Notebook on an antibody Fv against the ribosomal silencing factor RsfS

The surface under study is a mixed one: a helical stretch near the C-terminal end of the target, rich in tyrosine, isoleucine and tryptophan, flanked by strand residues and by loops that carry polar and acidic groups. It belongs to the ribosomal silencing factor RsfS from a Rhodospirillaceae bacterium, a protein known for blocking the joining of the ribosomal subunits. Everything said here about structure or binding was computed; nothing was measured.

Target, RsfS: MSEILRDAALKVLDERKAENISLIDLSSCSALTDTMIVASGGSARQLGALSGYLRDAFSKLGHKGIRIEGLPQGDWVLVDAGDVIIHLFRPEVRNYYQIEEIWDKKESV

Starting binder, VH then VL: VH: EVQLVESGGGLVQPDGSLRLSCAVSGYSVIRIAVWNWIRQTPGKGLEWVASVYPNGKTKYNPSVKGRITISRDGSKNTFYLQMNSLRAEDTAVYYCAKSDALTPLLGFDVWGQGTLVTVSS VL: DIQLTQSPSSLSASVGDRVTITCRASKSVSIGTINDLNWYQQKPGRAPKLLIYAASNLQSGVPSRFSGSGSGTHFTLTISSLQPEDFATYYCQQDFEWPLTFGQGTKVEIK

Predicted complex (target, then binder):
């Protein structure tokens, strides 16, 4: 099931021109969430639209109750589908927070 | 409902050691969250002490680095603060708190009730 | 380190008053439209309680008389009509840069 949601999310992100898509496997350190996806978009409007497309895609797969945070500001949008978590960033915000690094085995800042 | 309960506080001599525990209920300690310790004194107010992230990365306030270790134990659904080489200035009420690992903007959304650590002079 | 300075340090007010508390950061805690500044309420003998996150977002279960605003280095917490249960100390806190820091607090007392 999580692979199906992951692949659907990746397809939406690619078709809708999201940039710098990163896939982080969480299955070894989370009991509930298998995958985190991080992607960039050029505008707050694009990130808002992407979140809507993701919700629609998940709904067509029978997944309802998707949590979306970060609207209407749209600089950082979270789409929480349980098994799959998607972060949509404006590039400046992504470069500052670098949230995908908390899942690396490096010394934290 | 997520609940956090601190324990292990008490009186300790200077240069002594103490281990604080935070028991977590209603949420798994290994789930995607940041687990934090914050302390409070009349002189310094609220002071962030340490955090542990889901991947095991830790962050410490420079004021305590080298003397304090945060850790967690999924089998007991508990996280800890090991304090060594304690000083008078470490006297405080210690709170454990949860924050969101995915969006640091959400603040410390759940707190324990606090446990008092007293370092006698 | 980012120092947060609150004004006033204490105030006395009557039930029904509008109360405004200011938090000034020693450097910006904002990037884009994101303002990484939180507000907490603490009553004597109790743990802090999150009120506002990201400068202006009301935490679930917090009364709508609480509001937050600001950006960059200047932020405010407003209580539109002070209630008896609002007598507490209020803290701002930044999560923009390590180490995480709190303001020194503002004590709100009944006149």
């Amino acid at each position: 099931m999580s692979e199906i949601l992951r692949d659907a999310a990746l397809k939406v992100l690619d078709e809708r021109k999201a940039e710098n898509i990163s896939l982080i496997d969480l299955s070894s350190c989370s009991a509930l969430t298998d995958t985190m996806i991080v992607a960039s978009g050029g505008s707050a409007r694009q990130l808002g639209a992407l979140s809507g497309y993701l919700r629609d895609a998940f709904s067509k797969l029978g997944h309802k109750g998707i949590r979306i945070e970060g609207l209407p500001q749209g600089d950082w949008v979270l789409v929480d589908a349980g098994d799959v978590i998607i972060h949509l960033f404006r590039p400046e915000v992504r470069n500052y927070y670098q949230i995908e690094e908390i899942w690396d085995k490096k010394e934290s800042v | 409902e997520v609940q956090l309960v601190e324990s292990g506080g008490g009186l300790v001599q200077p240069d002594g050691s103490l281990r604080l525990s935070c028991a977590v209920s209603g949420y798994s300690v290994i789930r995607i969250a940041v687990w934090n310790w914050i302390r409070q004194t009349p002189g310094k107010g609220l002071e962030w002490v340490a955090s542990v992230y889901p991947n095991g990365k830790t962050k410490y306030n420079p004021s305590v680095k080298g003397r304090i270790t945060i850790s967690r134990d999924g089998s007991k659904n508990t996280f800890y603060l090991q304090m060594n080489s304690l000083r008078a200035e470490d006297t405080a009420v210690y709170y454990c708190a949860k924050s969101d690992a995915l969006t640091p903007l959400l603040g410390f959304d759940v707190w324990g009730q606090g446990t008092l650590v007293t370092v006698s002079s | 380190d980012i120092q947060l300075t609150q004004s006033p340090s204490s105030l006395s007010a009557s039930v029904g008053d509008r109360v405004t508390i200011t938090c000034r950061a020693s450097k910006s805690v904002s990037i884009g439209t994101i303002n990484d500044l939180n507000w907490y309420q603490q009553k004597p003998g109790r743990a802090p309680k999150l009120l506002i996150y990201a400068a202006s977002n009301l935490q679930s279960g917090v009364p709508s008389r609480f509001s937050g605003s600001g950006s960059g280095t200047h932020f405010t917490l407003t209580i539109s009509s002070l209630q008896p249960e609002d007598f507490a100390t209020y803290y701002c806190q930044q999560d923009f840069e390590w180490p995480l820091t709190f303001g020194q607090g503002t004590k709100v007392e009944i006149k």

Binder residues are numbered sequentially along each chain, not by an antibody scheme. In the starting model, VH covered the target's I102 and W103 with its second loop (Y53, P54, N55, K57) and with I32 of the first. Its third loop lay over W76 and I85. VL held the neighbouring ground: I31 on E92 and Y96, T33 bonded to D75, D36 bonded to Y97, and F96 on Y96. In each round below, replacements were made on the best design so far, called the reference.

1. Round 1 paired VH R31G with VL F96Y. R31, in CDR-H1, lay against the target's L32. F96, in CDR-L3, packed on Y96 and gave it a backbone hydrogen bond. With both replacements swapped in, the binder was predicted to end up weaker, and the reference stayed. Neither new residue could be placed with confidence, so no new contacts can be read. Tyrosine adds a polar hydroxyl to a ring that had met Y96 as plain hydrocarbon, which may have hurt, but the pair cannot be separated here.

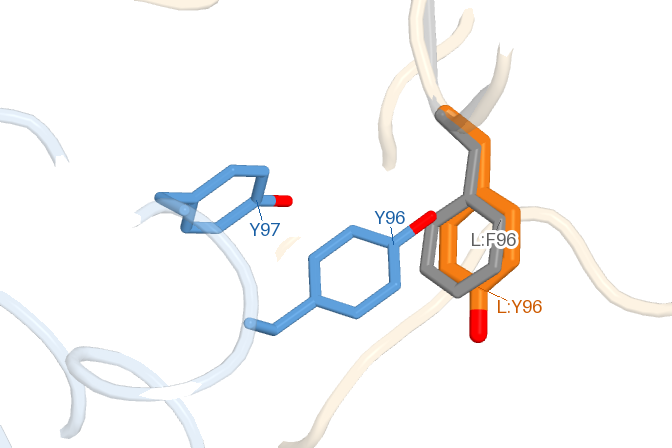
VL F96Y beside the target's Y96 and Y97, with the old side chain gray, the new one orange and the target's residues blue. These views use one predicted model apiece and draw its polar contacts as dashes; the text goes by what most predictions agree on, which may be fewer bonds.

2. Round 2 stayed in CDR-L3 with VL F96G + E97Q. F96 held Y96 as before, while E97 only grazed that same tyrosine. The two replacements, applied to this binder, yielded a looser predicted binder of the target, and the reference was kept. The variant's contacts were not resolved. Glycine has no side chain to pack on Y96, and that is a likely part of the loss; the share due to E97Q is unknown.

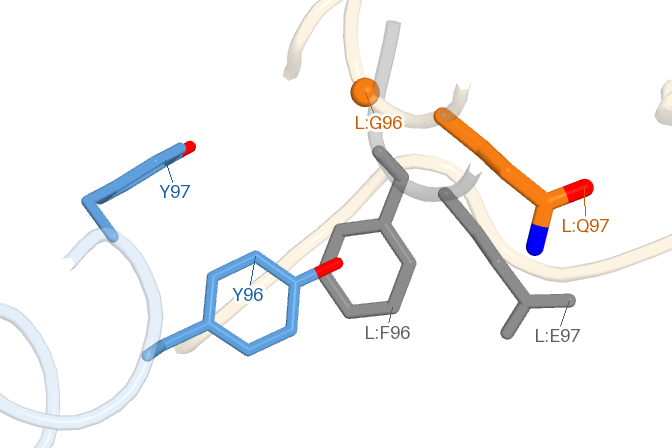
VL F96G and E97Q near the target's Y96 and Y97.

3. Round 3 combined VH K59N with VL E97H. K59, in CDR-H2, had no steady contact with the target, and E97 touched Y96 only lightly. Scored K59N + E97H. Predicted verdict: neutral, so the reference was unchanged. N59 still made no steady contact and H97 still only brushed Y96. Elsewhere, VL F96 gained packing on Y97 while VH N55 lost its packing on I102. Both positions sat at the margin of the interface, which probably explains why so little changed.

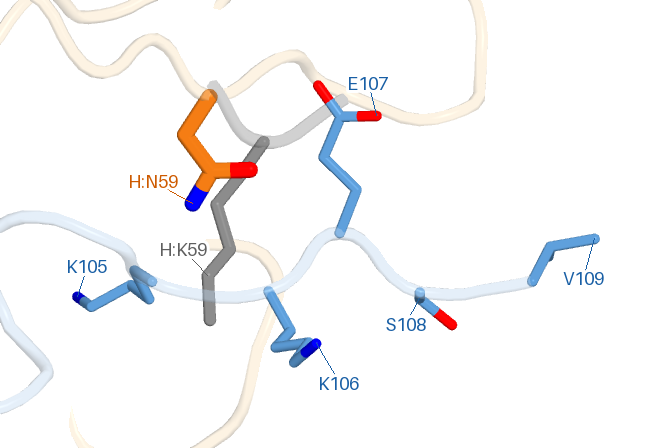
VH K59N near the target's K105, K106, E107, S108 and V109.

4. Round 4 carried four replacements: VH K59E + VL I31P + T33S + F96L. K59 was still idle. In CDR-L1, I31 packed on E92 and Y96, and T33 packed on D75 and bonded to it through both backbone and side chain. F96 held Y96. Swapped in together, the four left a binder predicted to be weaker, and the reference stood. No placement of the new residues was reliable. Leucine is greasy but lacks the aromatic ring that lay on Y96, a possible contributor among four candidates.

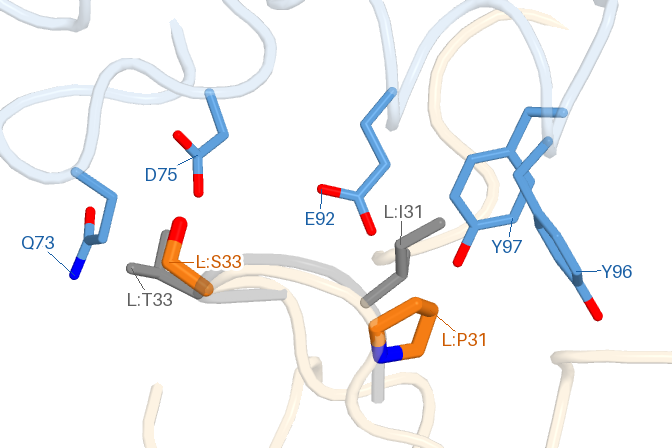
VL I31P and T33S laid onto the earlier design's pose, with the target's Q73, D75, E92, Y96 and Y97.

5. Round 5 changed three CDR-H2 residues and one in CDR-L1: VH P54V + N55D + K57Y + VL G32D. P54 packed on W103. The side chains of N55 and K57 bonded to the backbone of I102 and E101 respectively, and both residues packed on I102. G32 skimmed D75. This set, applied to the binder, gave a looser one by prediction, and it was not carried forward. The new contacts remained unresolved. One plausible cost is the aspartate at VL 32, a second negative charge brought near D75, though any of the four could be responsible.

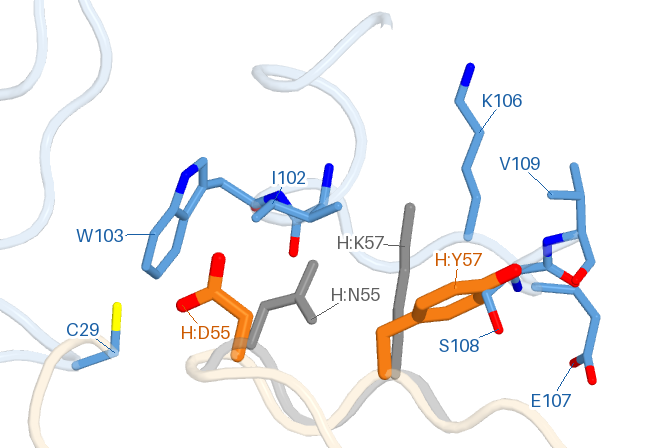
VH K57Y and N55D laid onto the earlier design's pose, with the target's C29, I102, W103, K106, E107, S108 and V109.

6. Round 6 tested a single replacement, VH N55I. N55 packed on I102 and its side chain bonded to that residue's backbone. Scored N55I. Predicted verdict: loss, with the reference retained. Here the result belongs to one position. The model gave no trustworthy placement for I55, but isoleucine cannot form a side-chain hydrogen bond, so the loss of that bond is the likely reason. Greasiness alone apparently did not make up for it beside I102.

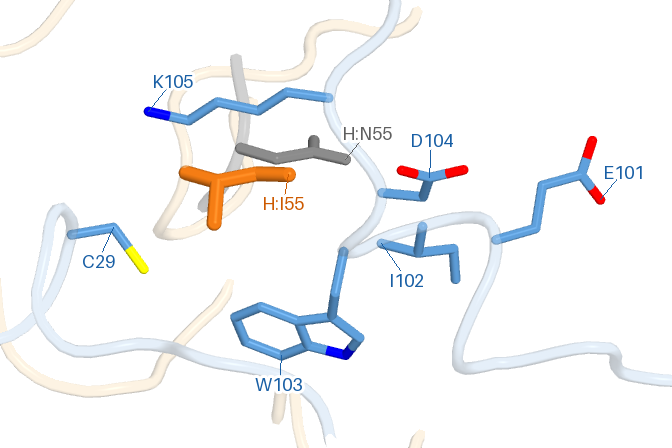
VH N55I near the target's C29, E101, I102, W103, D104 and K105.

7. Round 7 joined VH I32A in CDR-H1 to VH S99T in CDR-H3. I32 packed on S30, T33 and W103; S99 had no steady contact. With the two swapped in, the binder was predicted to come out stronger, and it became the new reference. Neither A32 nor T99 made a steady contact of its own. The gains lay elsewhere: VH P54 on I102, VH L102 on W103, and VL I31 on Y97. The smaller alanine may have let neighbouring residues settle closer, although S99T was not tested apart from it.

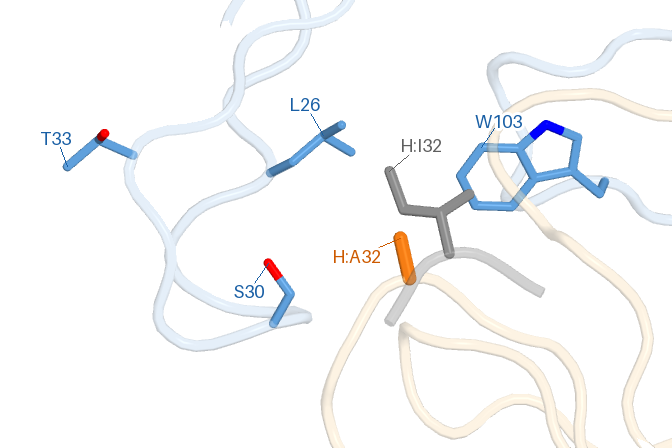
VH I32A near the target's L26, S30, T33 and W103.

8. Round 8 brought VH R31L + P54E + L102F and VL Y53D. In the new reference, R31 packed on S30 and L32, and P54 on I102 and W103. L102 packed on W103 and its backbone bonded to H87. The framework residue VL Y53 just reached E69. The four replacements, applied together, yielded a far looser binder by prediction, and the reference held. Their contacts could not be read. Glutamate would put a charge where proline had met the greasy I102 and W103, a probable but unproven share of the damage.

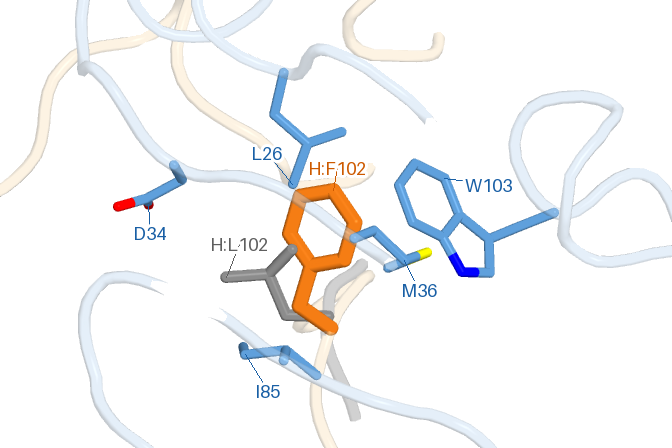
VH L102F laid onto the earlier design's pose, with the target's L26, D34, M36, I85 and W103.

9. Round 9 tried VH R31N + P54Y and VL T33L + E97W. R31 and P54 had the contacts just described. T33 packed on Q73 and D75 and bonded to D75 through backbone and side chain, and E97 lightly met Y96. Scored all four. Predicted verdict: a large loss, and nothing was carried forward. No new contact was confidently modelled. Leucine at VL 33 lacks the hydroxyl that threonine offered to D75, which may have mattered; the other three remain equally open to blame.

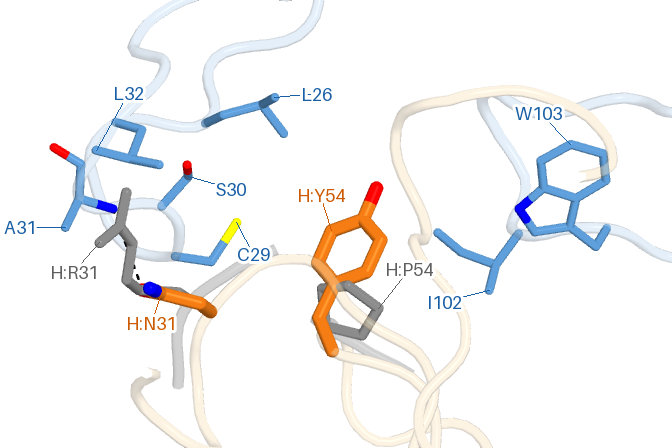
VH P54Y and R31N near the target's L26, C29, S30, A31, L32, I102 and W103.

10. Round 10 took VH R31G alone. R31 still packed on S30 and L32. With glycine swapped in, the binder was predicted to end up far stronger, and it became the reference. G31 merely grazed C29, so the improvement did not come from new contacts at this position. Perhaps the long, charged arginine had cost more than its packing returned. The same replacement had been part of the losing pair in round 1, but there it came with VL F96Y and on an earlier reference.

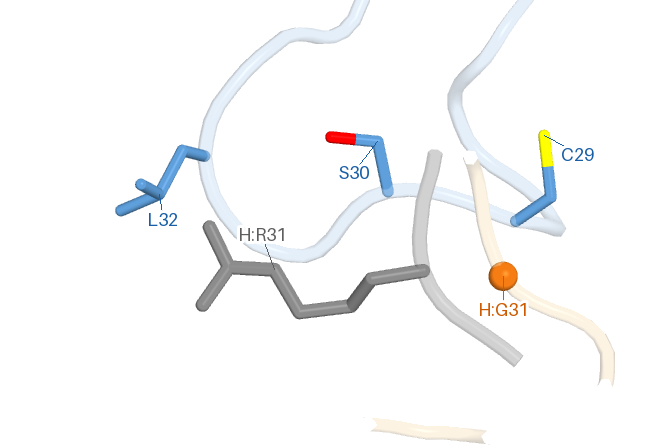
VH R31G near the target's C29, S30 and L32.

11. Round 11 paired VH L105I with VL T33K. L105, in CDR-H3, packed on W76 and Y97; T33 kept its packing and its two kinds of bond to D75. The pair, applied to the binder, yielded a far looser one by prediction, and the reference remained. Neither new residue was placed reliably. Lysine carries a charge opposite to that of D75 and isoleucine is as greasy as leucine, so simple charge and polarity do not account for the size of this loss.

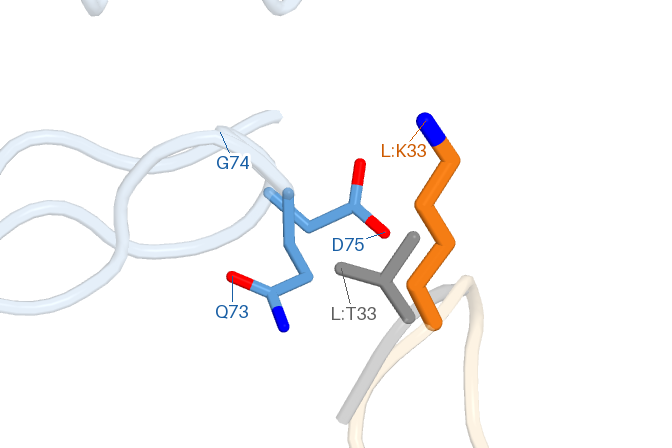
VL T33K near the target's Q73, G74 and D75.

12. Round 12 paired VH D100N, in CDR-H3, with VL T33S. D100 had no steady contact, and T33 was bonded to D75 as before. Scored D100N + T33S. Predicted verdict: gain, and the pair was carried forward. N100 stayed clear of the target. S33 kept both the backbone and the side-chain bond to D75, and packed on Q73 instead of D75. Serine retains threonine's hydroxyl, which likely explains why the bond survived. Why the design improved is less clear, and the credit cannot be divided.

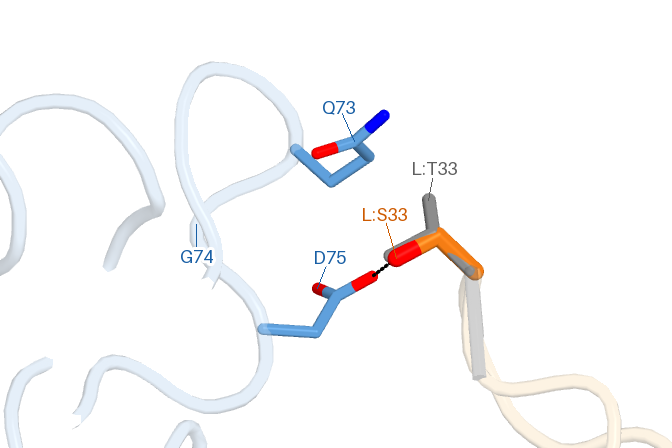
VL T33S near the target's Q73, G74 and D75.

13. Round 13 returned to VL with D36L + F96Y. D36, in CDR-L1, made a hydrogen bond to Y97; F96 packed on Y96 and bonded to it through its backbone. With both swapped in, the binder was predicted to end up far weaker, and the reference was unchanged. The new contacts were not resolved. Leucine's side chain cannot form a hydrogen bond, so losing the link to Y97 is a reasonable suspect, with F96Y a second one.

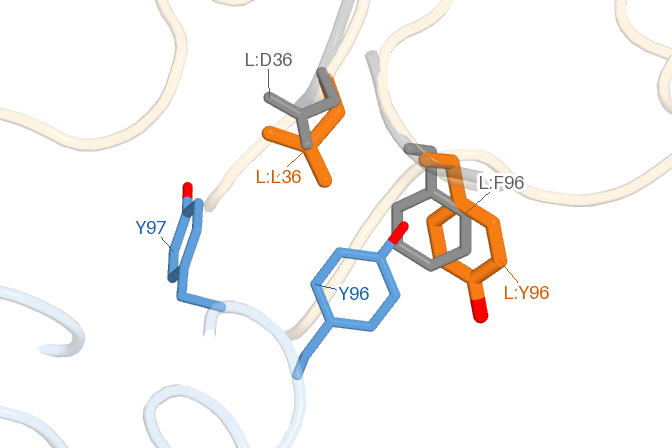
VL F96Y and D36L near the target's Y96 and Y97.

14. Round 14 carried VH I30D + Y53V + G107Y and VL W98F. I30 scarcely met C29, Y53 packed on I102, and G107 and W98 had no steady contact. The set, applied to the binder, yielded a tighter one by prediction and became the reference. V53 still packed on I102, while D30, Y107 and F98 did no more than their predecessors. Nearby, VH A101 exchanged packing on W103 for a backbone hydrogen bond to it, L102 moved its packing from W103 to M36, and T103 packed on W76. A32 lost a backbone bond with C29. Valine is smaller than tyrosine but still greasy, which suits I102; the gain itself belongs to the set.

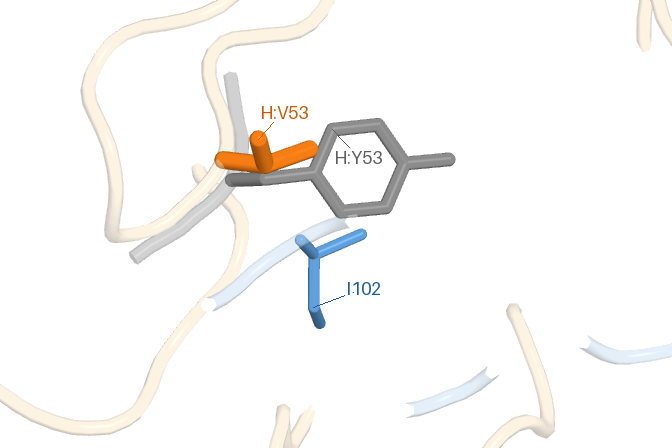
VH Y53V near the target's I102.

15. Round 15 combined VH V53I + A101L with VL D36E + F96W. V53 packed on I102, and A101 gave W103 a backbone hydrogen bond. D36 bonded to and packed on Y97, and F96 held Y96. Scored the four together. Predicted verdict: a large loss, with the reference kept. E36 and W96 preserved the contacts of the residues they replaced. On VH, I53 lost its steady contact, L101 packed on I102 and W103 without the backbone bond, and N55 lost its hydrogen bonds to E101 and I102. The bulkier side chains in VH may have disturbed that loop, but this remains an inference.

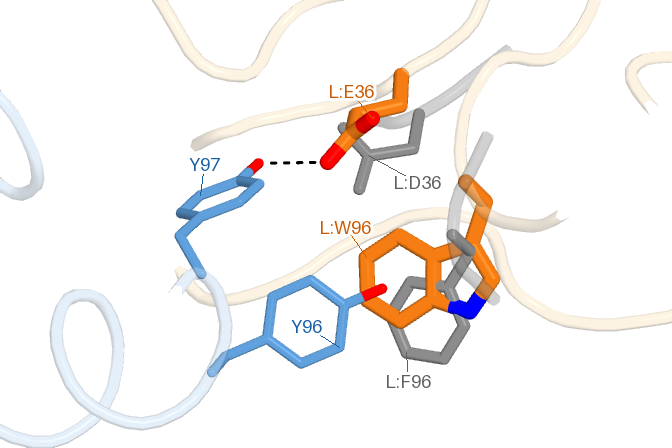
VL D36E and F96W near the target's Y96 and Y97.

The best design overall was therefore the one from round 14, predicted to be far stronger than the start. It carried VH I30D, R31G, I32A, Y53V, S99T, D100N and G107Y, with VL T33S and W98F.

Final binder, VH then VL: VH: EVQLVESGGGLVQPDGSLRLSCAVSGYSVDGAAVWNWIRQTPGKGLEWVASVVPNGKTKYNPSVKGRITISRDGSKNTFYLQMNSLRAEDTAVYYCAKTNALTPLLYFDVWGQGTLVTVSS VL: DIQLTQSPSSLSASVGDRVTITCRASKSVSIGSINDLNWYQQKPGRAPKLLIYAASNLQSGVPSRFSGSGSGTHFTLTISSLQPEDFATYYCQQDFEFPLTFGQGTKVEIK

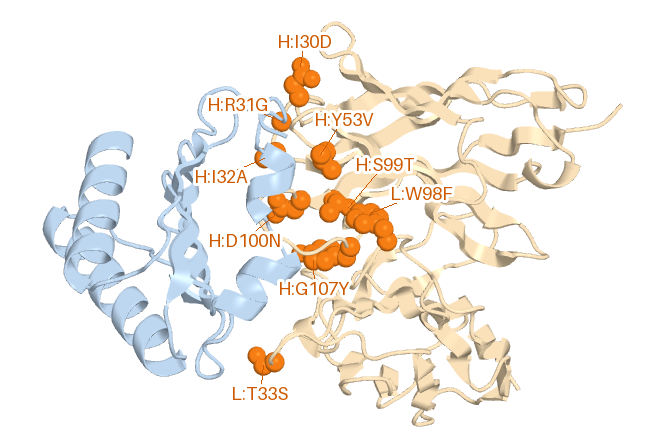
The whole final complex, target pale blue and binder pale orange, with side chains that differ from the start shown as orange spheres.

What this target wants, as far as the predictions go, is a greasy but compact VH surface over I102 and W103, held by polar anchors. VH N55 was the clearest anchor: its side chain bonded to the target's backbone, and isoleucine alone in its place was unfavorable. Aspartate there also lost, but in company. Beside it, the predictions favored proline at VH 54 and a small greasy residue at VH 53. Valine kept its contact there and isoleucine did not, though both came within larger sets. K57 paired its charge with E101 in the final model, and its one replacement, tyrosine, fell in a losing group.

In CDR-H1, small residues were favored. Glycine at VH 31 gave a large predicted gain by itself, while leucine and asparagine appeared only in losing sets. Alanine at VH 32 came with a gain shared with S99T. In CDR-H3, leucines 102 and 105 lay over the target's strands and W76, and the sets that altered them lost heavily.

On VL, a hydroxyl at position 33 seems worth keeping for D75: serine was accepted in a winning pair, although it also sat in an earlier losing set, whereas leucine and lysine appeared only in losses. F96 on Y96 and D36 on Y97 are best left alone. Every set that changed either one lost, even when the contacts survived, yet neither was ever tested singly. The predictions advise against adding charge over I102 and W103, or bulk in the VH loops around them, and suggest that contacts alone do not foretell the outcome.